# Editing a minibinder against a thioesterase domain-containing protein

The target was a thioesterase domain-containing protein from Pseudomonadota, possibly a single domain of a larger chain. The site lay near the start of its sequence, where helices and loops placed hydrophobic side chains beside glutamates.

Target sequence: MPDIHYGVTPPEVAAELTGLELLRGAMHGLYPGAPIAEGLNFRLAEVEEGRVVFEGEPGPQHLNPLGSVHGGWVLTLVDSACGCAAHTVLGAGVGYTTVETKANFTRALRPDAGVVRTEGTVLSRGRTIITTEARVTDADGRLLAHGTSTLLVLK

Starting 90-residue minibinder: MSTFKFPNSTITIEYDEDEDAYDVTLTDKDGDSETVTVDASDPSQILFLESKDGEKGTAQASLREDGGVKVFVNEDDDHYRIVDLPRRRR

Predicted complex (target, then binder):
């Protein structure tokens, strides 16, 4: 299995790849994983057109001052899964940016919870707007959060 | 047959007219090679050629919109090479 290498894929390389090619290549170690994924300890686990899964494991550096896993950690996974799911339906050189990401937290996430899965899917693909949703589950499949994100396709 | 030579690798692409497919071969500087077959009738294919030691994917092959083939090669430490072979007319 390839070791994960973190960094920014050179823009001239990324511009030649469809979103699906870039993300699948990253899973195969051909392109680096996103730097934020190193800091927050998550990785792409599954990638297909319109759907991605991240797996992450929160650590002590991801706690709020009261000892619970910070809601921002979960929100970042929702945002990342939604954005990457949208990316997989975009052609080479097509940019996008997030306009809104929202999450509802439905179950407390314990710092010792183990692997957390976040599944992002495309709900609607318009010419300019892509709407997405994500579900965050613990290792037992219990729902921890769900959310949505709106992405603007750039020309 | 088309050949694309880079400092640490060579990409060879041969179109098989009978199978309507591209045989894409990555040869490293030690002469070791791996081949994948890209079926020209399946535009959704994304295939990978892995390094001999198996630690990182070394190349990715897929179809162009015109039915040609494109190959992205990572030659050590993110030295990327791009091979872009358009489909010939017919």
């Amino acid at each position: 299995m390839p070791d994960i290498h973190y960094g920014v894929t050179p823009p001239e390389v990324a511009a030649e790849l469809t979103g699906l090619e870039l993300l699948r290549g990253a899973m195969h170690g051909l392109y680096p994983g996103a730097p934020i994924a190193e800091g927050l300890n998550f990785r792409l686990a599954e990638v297909e057109e319109g759907r991605v899964v991240f797996e992450g494991e929160p650590g002590p550096q991801h706690l709020n001052p009261l000892g619970s896993v910070h809601g921002g950690w979960v929100l970042t996974l929702v945002d990342s899964a939604c954005g990457c799911a949208a990316h997989t339906v975009l052609g080479a050189g097509v940019g996008y940016t997030t306009v809104e990401t929202k999450a509802n937290f439905t179950r407390a996430l314990r710092p010792d919870a183990g692997v957390v899965r976040t599944e992002g899917t495309v709900l609607s693909r318009g010419r300019t707007i892509i709407t997405t949703e994500a579900r965050v589950t613990d290792a037992d499949g219990r729902l921890l959060a769900h959310g949505t994100s709106t992405l603007l396709v750039l020309k | 047959m088309s050949t694309f030579k880079f400092p640490n690798s060579t990409i060879t692409i041969e179109y098989d007219e009978d199978e309507d497919a591209y045989d894409v071969t990555l040869t490293d500087k030690d002469g070791d090679s791996e081949t994948v077959t890209v079926d020209a009738s399946d535009p959704s294919q994304i295939l990978f050629l892995e390094s001999k030691d198996g630690e990182k994917g070394t190349a990715q092959a897929s179809l162009r919109e015109d039915g040609g083939v494109k190959v992205f090669v990572n030659e050590d430490d993110d030295h990327y090479r791009i091979v872009d072979l358009p489909r010939r007319r017919r």

The target's helices contributed Val13, Glu16, Leu20, Glu21, Arg24, Gly25 and His28 to the site, and its loops added Pro2, His5, Pro10, Leu17 and Gly29 through Pro32. Every edit was made on the binder, starting from the best version so far, called the working design. All structures and binding outcomes were computational estimates, and none was measured.

## Gly54Pro

Gly54Pro left predicted binding about the same and was not kept. Neither residue at this loop position held a steady target contact, although the backbone hydrogen bond from binder Gly57 to target His28 disappeared.

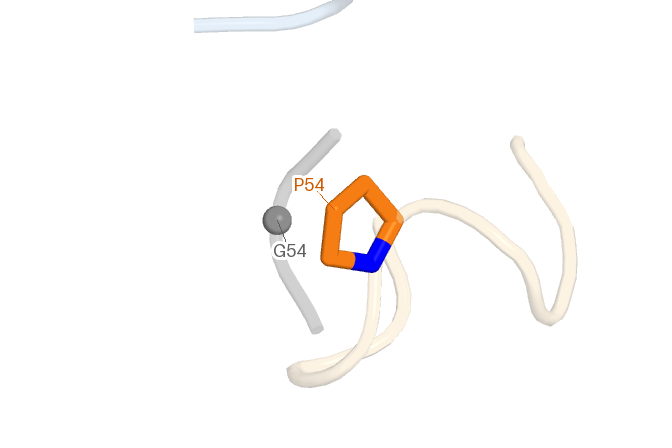
Gly54Pro, with the old side chain gray and the new one orange; target residues, blue in close-ups, were too distant to draw. These views use one predicted model apiece and draw its polar contacts as dashes; some don't hold up in repeat predictions, and the text doesn't count them.

## Phe48Glu

Phe48Glu underperformed severely in silico and was discarded. The phenylalanine, on strand 5, had rested against target Arg24, Gly25 and His28, whereas the glutamate variant could not be placed reliably. A charged carboxylate was probably a poor substitute for that ring.

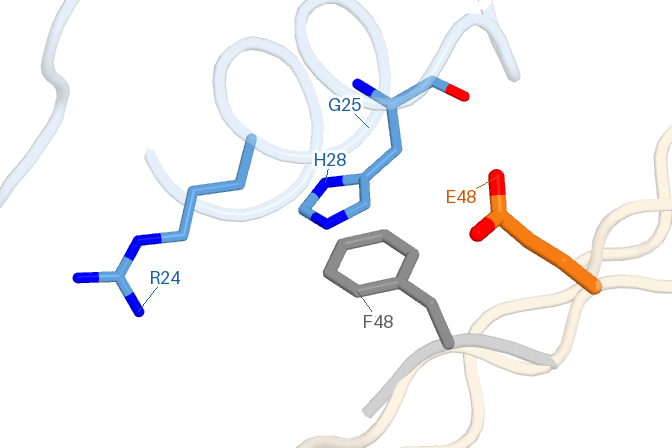
Phe48Glu, overlaid on the earlier pose, with target Arg24, Gly25 and His28.

## Phe48Gln, Gln60Arg and Tyr80His

With Phe48Gln, Gln60Arg and Tyr80His, predicted binding was far weaker, and the candidate was dropped. Binder Gln60, on strand 6, had touched target Leu30 and hydrogen-bonded to Tyr31 and the Glu21 backbone. Binder Tyr80, on strand 8, had covered target Pro10, Val13 and Tyr31. Replacing both along with Phe48 gave no dependable pose, and no single edit could be blamed.

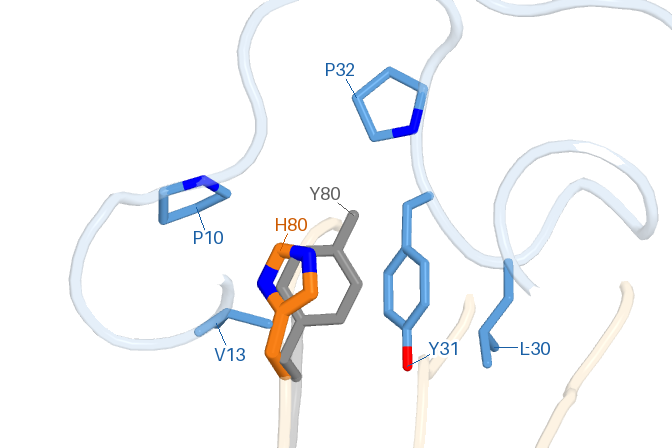
Tyr80His, overlaid on the earlier pose, with target Pro10, Val13 and Tyr31.

## Lys56Gln, Phe72His and Asp78Gly

Lys56Gln, Phe72His and Asp78Gly were together computed to be neutral and were not retained. On strand 7, histidine met target Glu16 and Leu17 just as phenylalanine had, and neither edited loop position engaged the target firmly before or after. Binder Thr58 gained contact with target Leu30, while binder Gly57 lost its hydrogen bond.

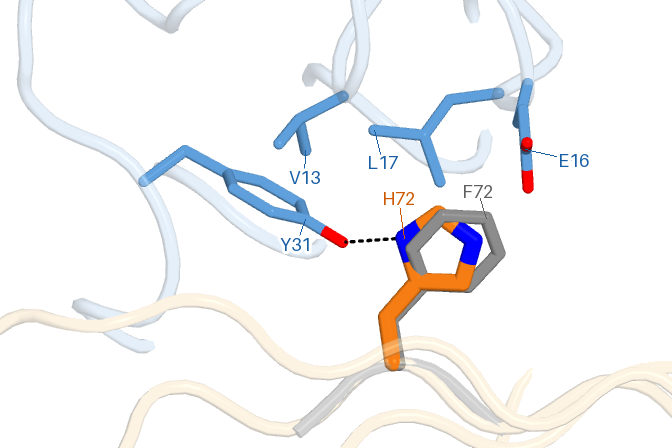
Phe72His beside target Val13, Glu16, Leu17 and Tyr31.

## Gly57Tyr

Gly57Tyr roughly tied with the working design in silico and was set aside. This loop residue traded a backbone hydrogen bond with target His28 for packing against the same histidine, apparently an even exchange.

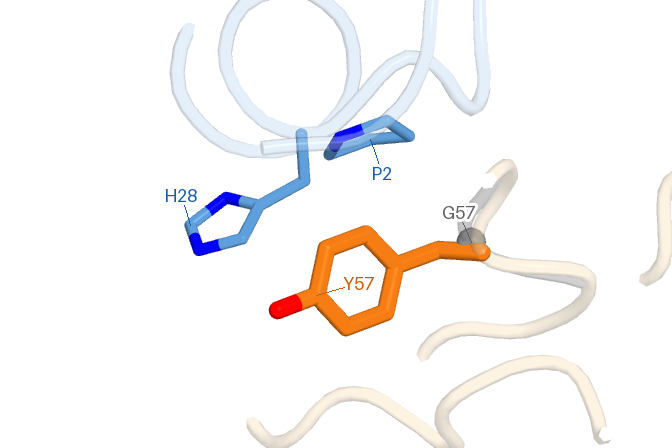
Gly57Tyr with target Pro2 and His28.

## Phe72Val

Phe72Val outperformed the starting design in silico and became the working design. Phenylalanine had leaned on target Glu16 and Leu17; valine met Tyr31 instead. Binder Gln60 now also packed against that tyrosine, and binder Tyr80 gained a hydrogen bond to the target's Leu30 backbone, although binder Gly57 lost its bond. A small, beta-branched residue suits a strand and may have let its neighbors settle closer to the target loop.

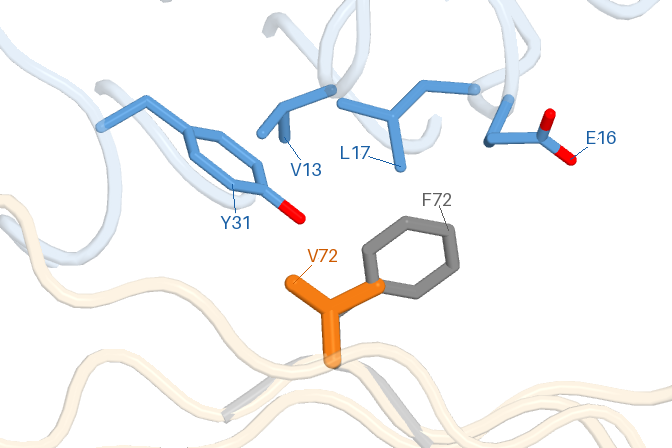
Phe72Val among target Val13, Glu16, Leu17 and Tyr31.

## Phe48Gln, Thr58Met and Asn74Lys

Phe48Gln, Thr58Met and Asn74Lys gave stronger predicted binding, and all were carried forward. On strand 6, threonine had only grazed target Leu30, but methionine lay across His28, Gly29 and Leu30. On strand 7, asparagine had hydrogen-bonded to the target's Leu30 backbone; lysine bonded to the Gly29 backbone and packed against Leu30. Binder Asp77 also reached target His5, and binder Ile46 shifted from target Leu20 and Glu21 to His28.

Binder Gln48 kept little of the phenylalanine's packing, merely brushing target His28. Fuller coverage of the loop by long, flexible side chains plausibly compensated, though their contributions were not isolated.

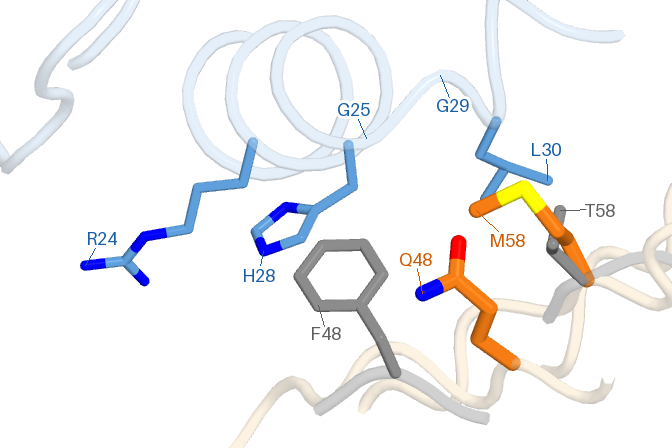
Thr58Met and Phe48Gln with target Arg24, Gly25, His28, Gly29 and Leu30.

## Ser44Thr, Met58His and Lys74Leu

The candidate with Ser44Thr, Met58His and Lys74Leu was inferior by the score and was dropped. Binder His58 and Leu74 only skimmed target Leu30, giving up the methionine's broad packing and the lysine's hydrogen bond. Loop position 44 lost a marginal contact with target Glu21. Binder Ile46 returned to target Leu20 and Glu21, but the looser hold on the loop seemed to matter more.

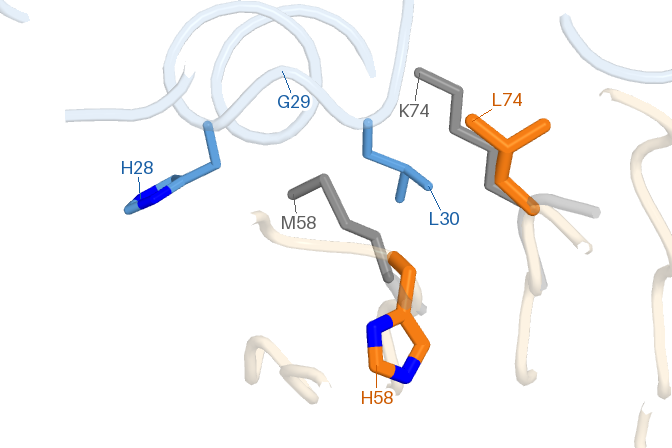
Met58His and Lys74Leu beside target His28, Gly29 and Leu30.

## Gln48Lys, Val72Ile and Tyr80Asn

Gln48Lys, Val72Ile and Tyr80Asn were jointly computed to be unfavorable, so the working design stood. Position 48 still grazed target His28, and position 72 still met target Tyr31. Asparagine at 80 preserved the Tyr31 contact and the bond to the target's Leu30 backbone, but lost packing against Pro10, Val13 and Leu30. Losing the ring over this hydrophobic patch was a likely, unproven cause.

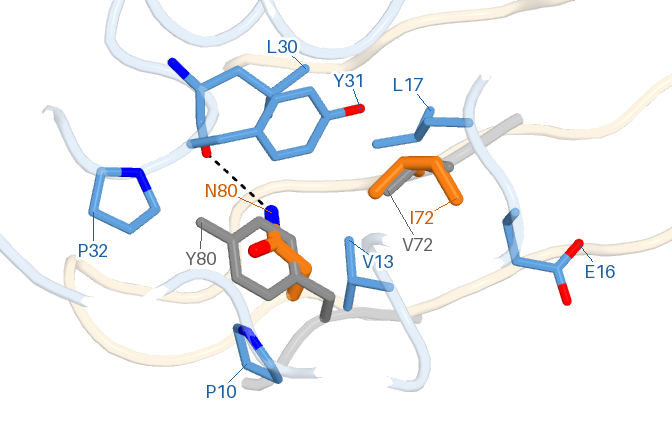
Tyr80Asn and Val72Ile with target Pro10, Val13, Leu30 and Tyr31.

## Val72Leu

Val72Leu weakened predicted binding and was not kept. Leucine reached target Val13 and Leu17 in addition to Tyr31, but binder Met58 lost its packing against target His28, as did binder Tyr80 against target Leu30. The larger side chain may have gained its own contacts at the expense of its neighbors' fit.

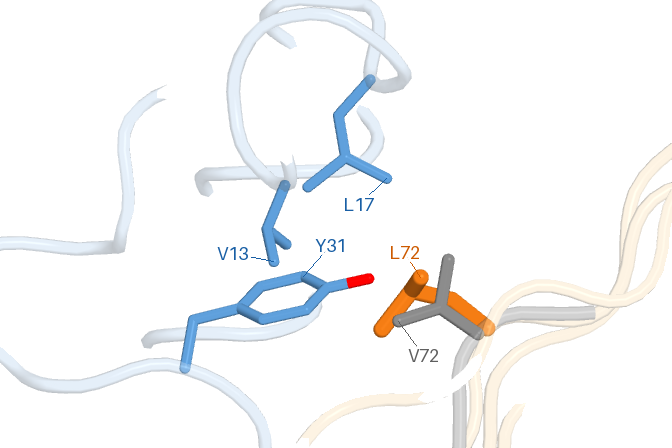
Val72Leu with target Val13, Leu17 and Tyr31.

## Lys70Asn

Lys70Asn was about level by the score, and lysine stayed. From strand 7, it had formed a salt bridge with target Glu21 and a hydrogen bond to the Glu16 backbone. Asparagine bonded only to Glu16, but binder Arg64 took over both of the lysine's interactions, which probably cushioned the change.

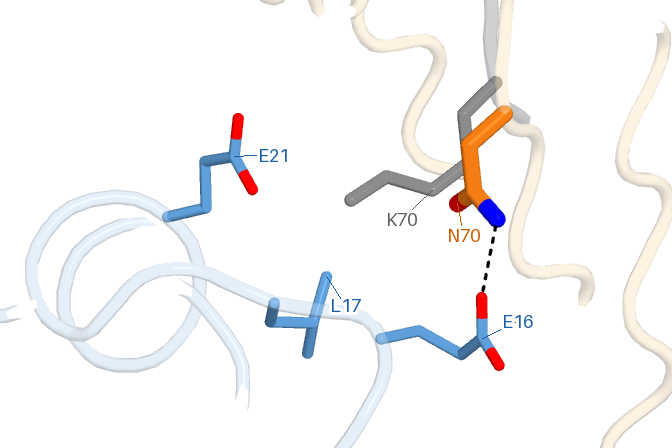
Lys70Asn near target Glu16, Leu17 and Glu21.

## Gln48His, Gly54Pro and Glu65Pro

The candidate with Gln48His, Gly54Pro and Glu65Pro was superior by the score and became the working design. Histidine packed against target His28, which glutamine had hardly reached. Binder Ile46 moved from that histidine back to target Leu20 and Glu21, while binder Met58 lost its His28 contact and binder Gln60 its hydrogen bond to target Tyr31.

In the binder's loops, Pro54 only brushed target Pro2, and position 65 still had no steady partner. Ring packing or loop stiffening by proline could have helped, although Gly54Pro alone had been neutral in the starting design.

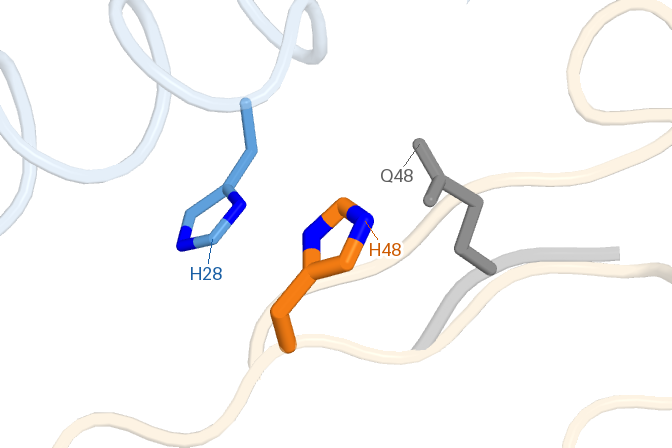
Gln48His beside target His28, with the old binder overlaid on the new pose.

## His48Leu

His48Leu made no clear difference to predicted binding and was not adopted. Leucine lay against target His28 as histidine had, suggesting that this contact did not require a ring. Binder Gln60 regained its bond to target Tyr31, while binder Tyr80 lost packing against target Leu30.

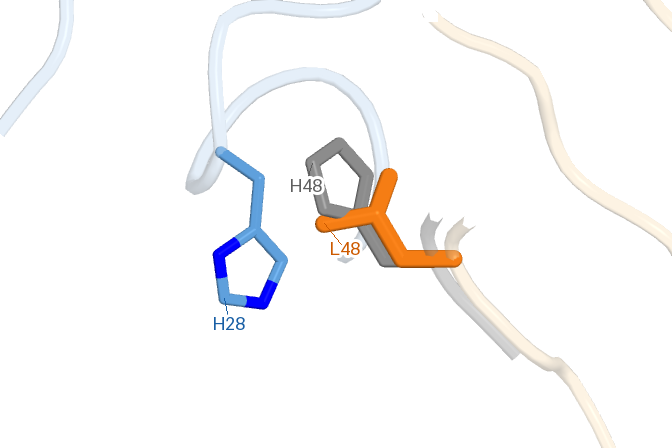
His48Leu beside target His28.

## Ile46Asn, His48Arg and Met58Val

Ile46Asn, His48Arg and Met58Val underperformed in silico by a wide margin and were discarded. Loop position 46 left target Leu20 and Glu21 for Arg24 and a hydrogen bond to His28. The new arginine reached target Pro2 and bonded to the His28 backbone, while valine kept target Leu30 but lost Gly29. Binder Lys74 also lost its bond to Gly29. The new polar contacts apparently could not replace the earlier fit along helix and loop.

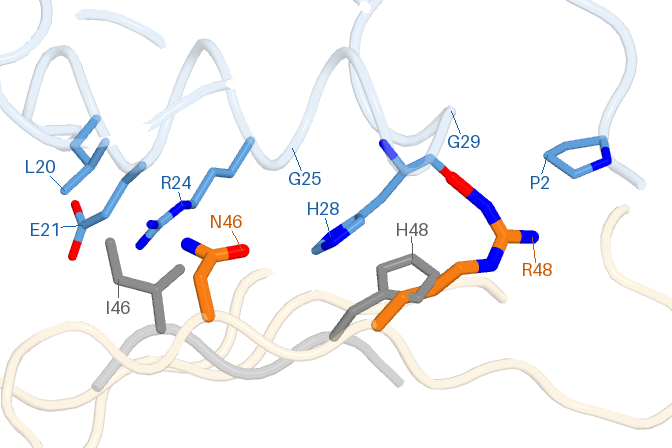
Ile46Asn and His48Arg with target Pro2, Leu20, Glu21, Arg24 and His28.

## Ile46Lys, Lys70Glu and Tyr80Ala

Predicted binding was far weaker with Ile46Lys, Lys70Glu and Tyr80Ala, and none was kept. No reliable pose emerged, leaving only the old contacts to reason from. The edits put a charge where isoleucine had met target Leu20, reversed the charge facing target Glu21, and removed the ring covering target Pro10, Val13, Leu30 and Tyr31. Any of these could have contributed.

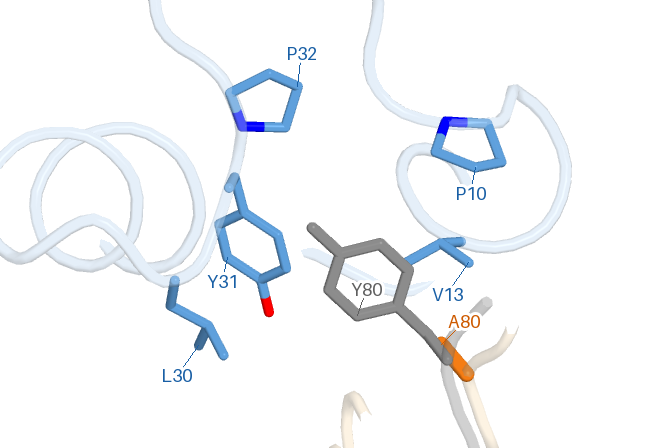
Tyr80Ala, overlaid on the earlier pose, with target Pro10, Val13, Leu30 and Tyr31.

## Gln60Asn, Asp77Ser and Asp78Tyr

Gln60Asn, Asp77Ser and Asp78Tyr were computed to be unfavorable as a set and were dropped. Asparagine, shorter than glutamine, kept target Leu30 and bonded to His28, but lost both the packing and the backbone hydrogen bond at Glu21. Serine gave up the contact with target His5, and tyrosine found no steady partner where aspartate had grazed target Pro10. Shorter reach at binder positions 60 and 77 offered a plausible explanation.

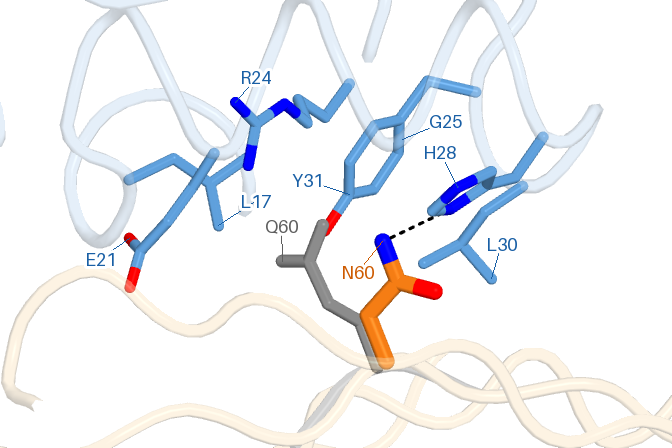
Gln60Asn with target Glu21, His28, Leu30 and Tyr31.

## Lys70Glu

Lys70Glu alone was inferior by the score, so lysine remained. The salt bridge and backbone hydrogen bond gave way to a carboxylate close to target Glu16 and Glu21. Because neutral asparagine had been tolerated earlier, charge repulsion seemed a likelier cause than the loss of lysine itself.

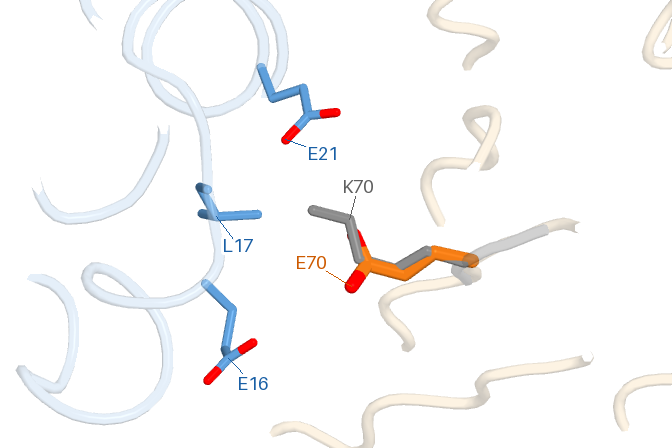
Lys70Glu near target Glu16, Leu17 and Glu21.

## The final design and what the predictions favored

The best design carried Phe48His, Gly54Pro, Thr58Met, Glu65Pro, Phe72Val and Asn74Lys. Its predicted binding was far stronger than the starting design's, and its interface was modelled with confidence.

Final sequence: MSTFKFPNSTITIEYDEDEDAYDVTLTDKDGDSETVTVDASDPSQILHLESKDPEKGMAQASLRPDGGVKVVVKEDDDHYRIVDLPRRRR

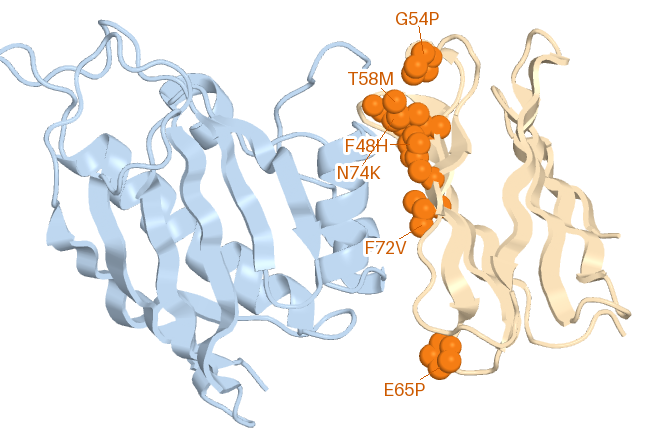
The final complex, with the target pale blue, the binder pale orange and side chains that differ from the start as orange spheres.

The predictions favored close coverage of the target's Gly29 to Tyr31 loop and the adjoining hydrophobic patch. On the binder, that meant a compact valine at 72, which outperformed both phenylalanine and leucine. Combined edits also pointed to an aromatic Tyr80 and the long side chains of Met58 and Lys74.

Around target Leu20 and Glu21, the favored binder offered hydrophobic Ile46, hydrogen bonds from Gln60 and Ser62, and lysine or neutral asparagine at 70. Histidine or leucine at 48 suited target His28. Binder Asp77 and Ile82 completed the interface against target His5 and Glu16, respectively.

The predictions disfavored glutamate at binder positions 48 and 70, along with combinations that shrank Tyr80, shortened Gln60, replaced Met58 or made Ile46 polar. Extra contacts at one position were no guarantee of stronger predicted binding when neighboring residues lost theirs.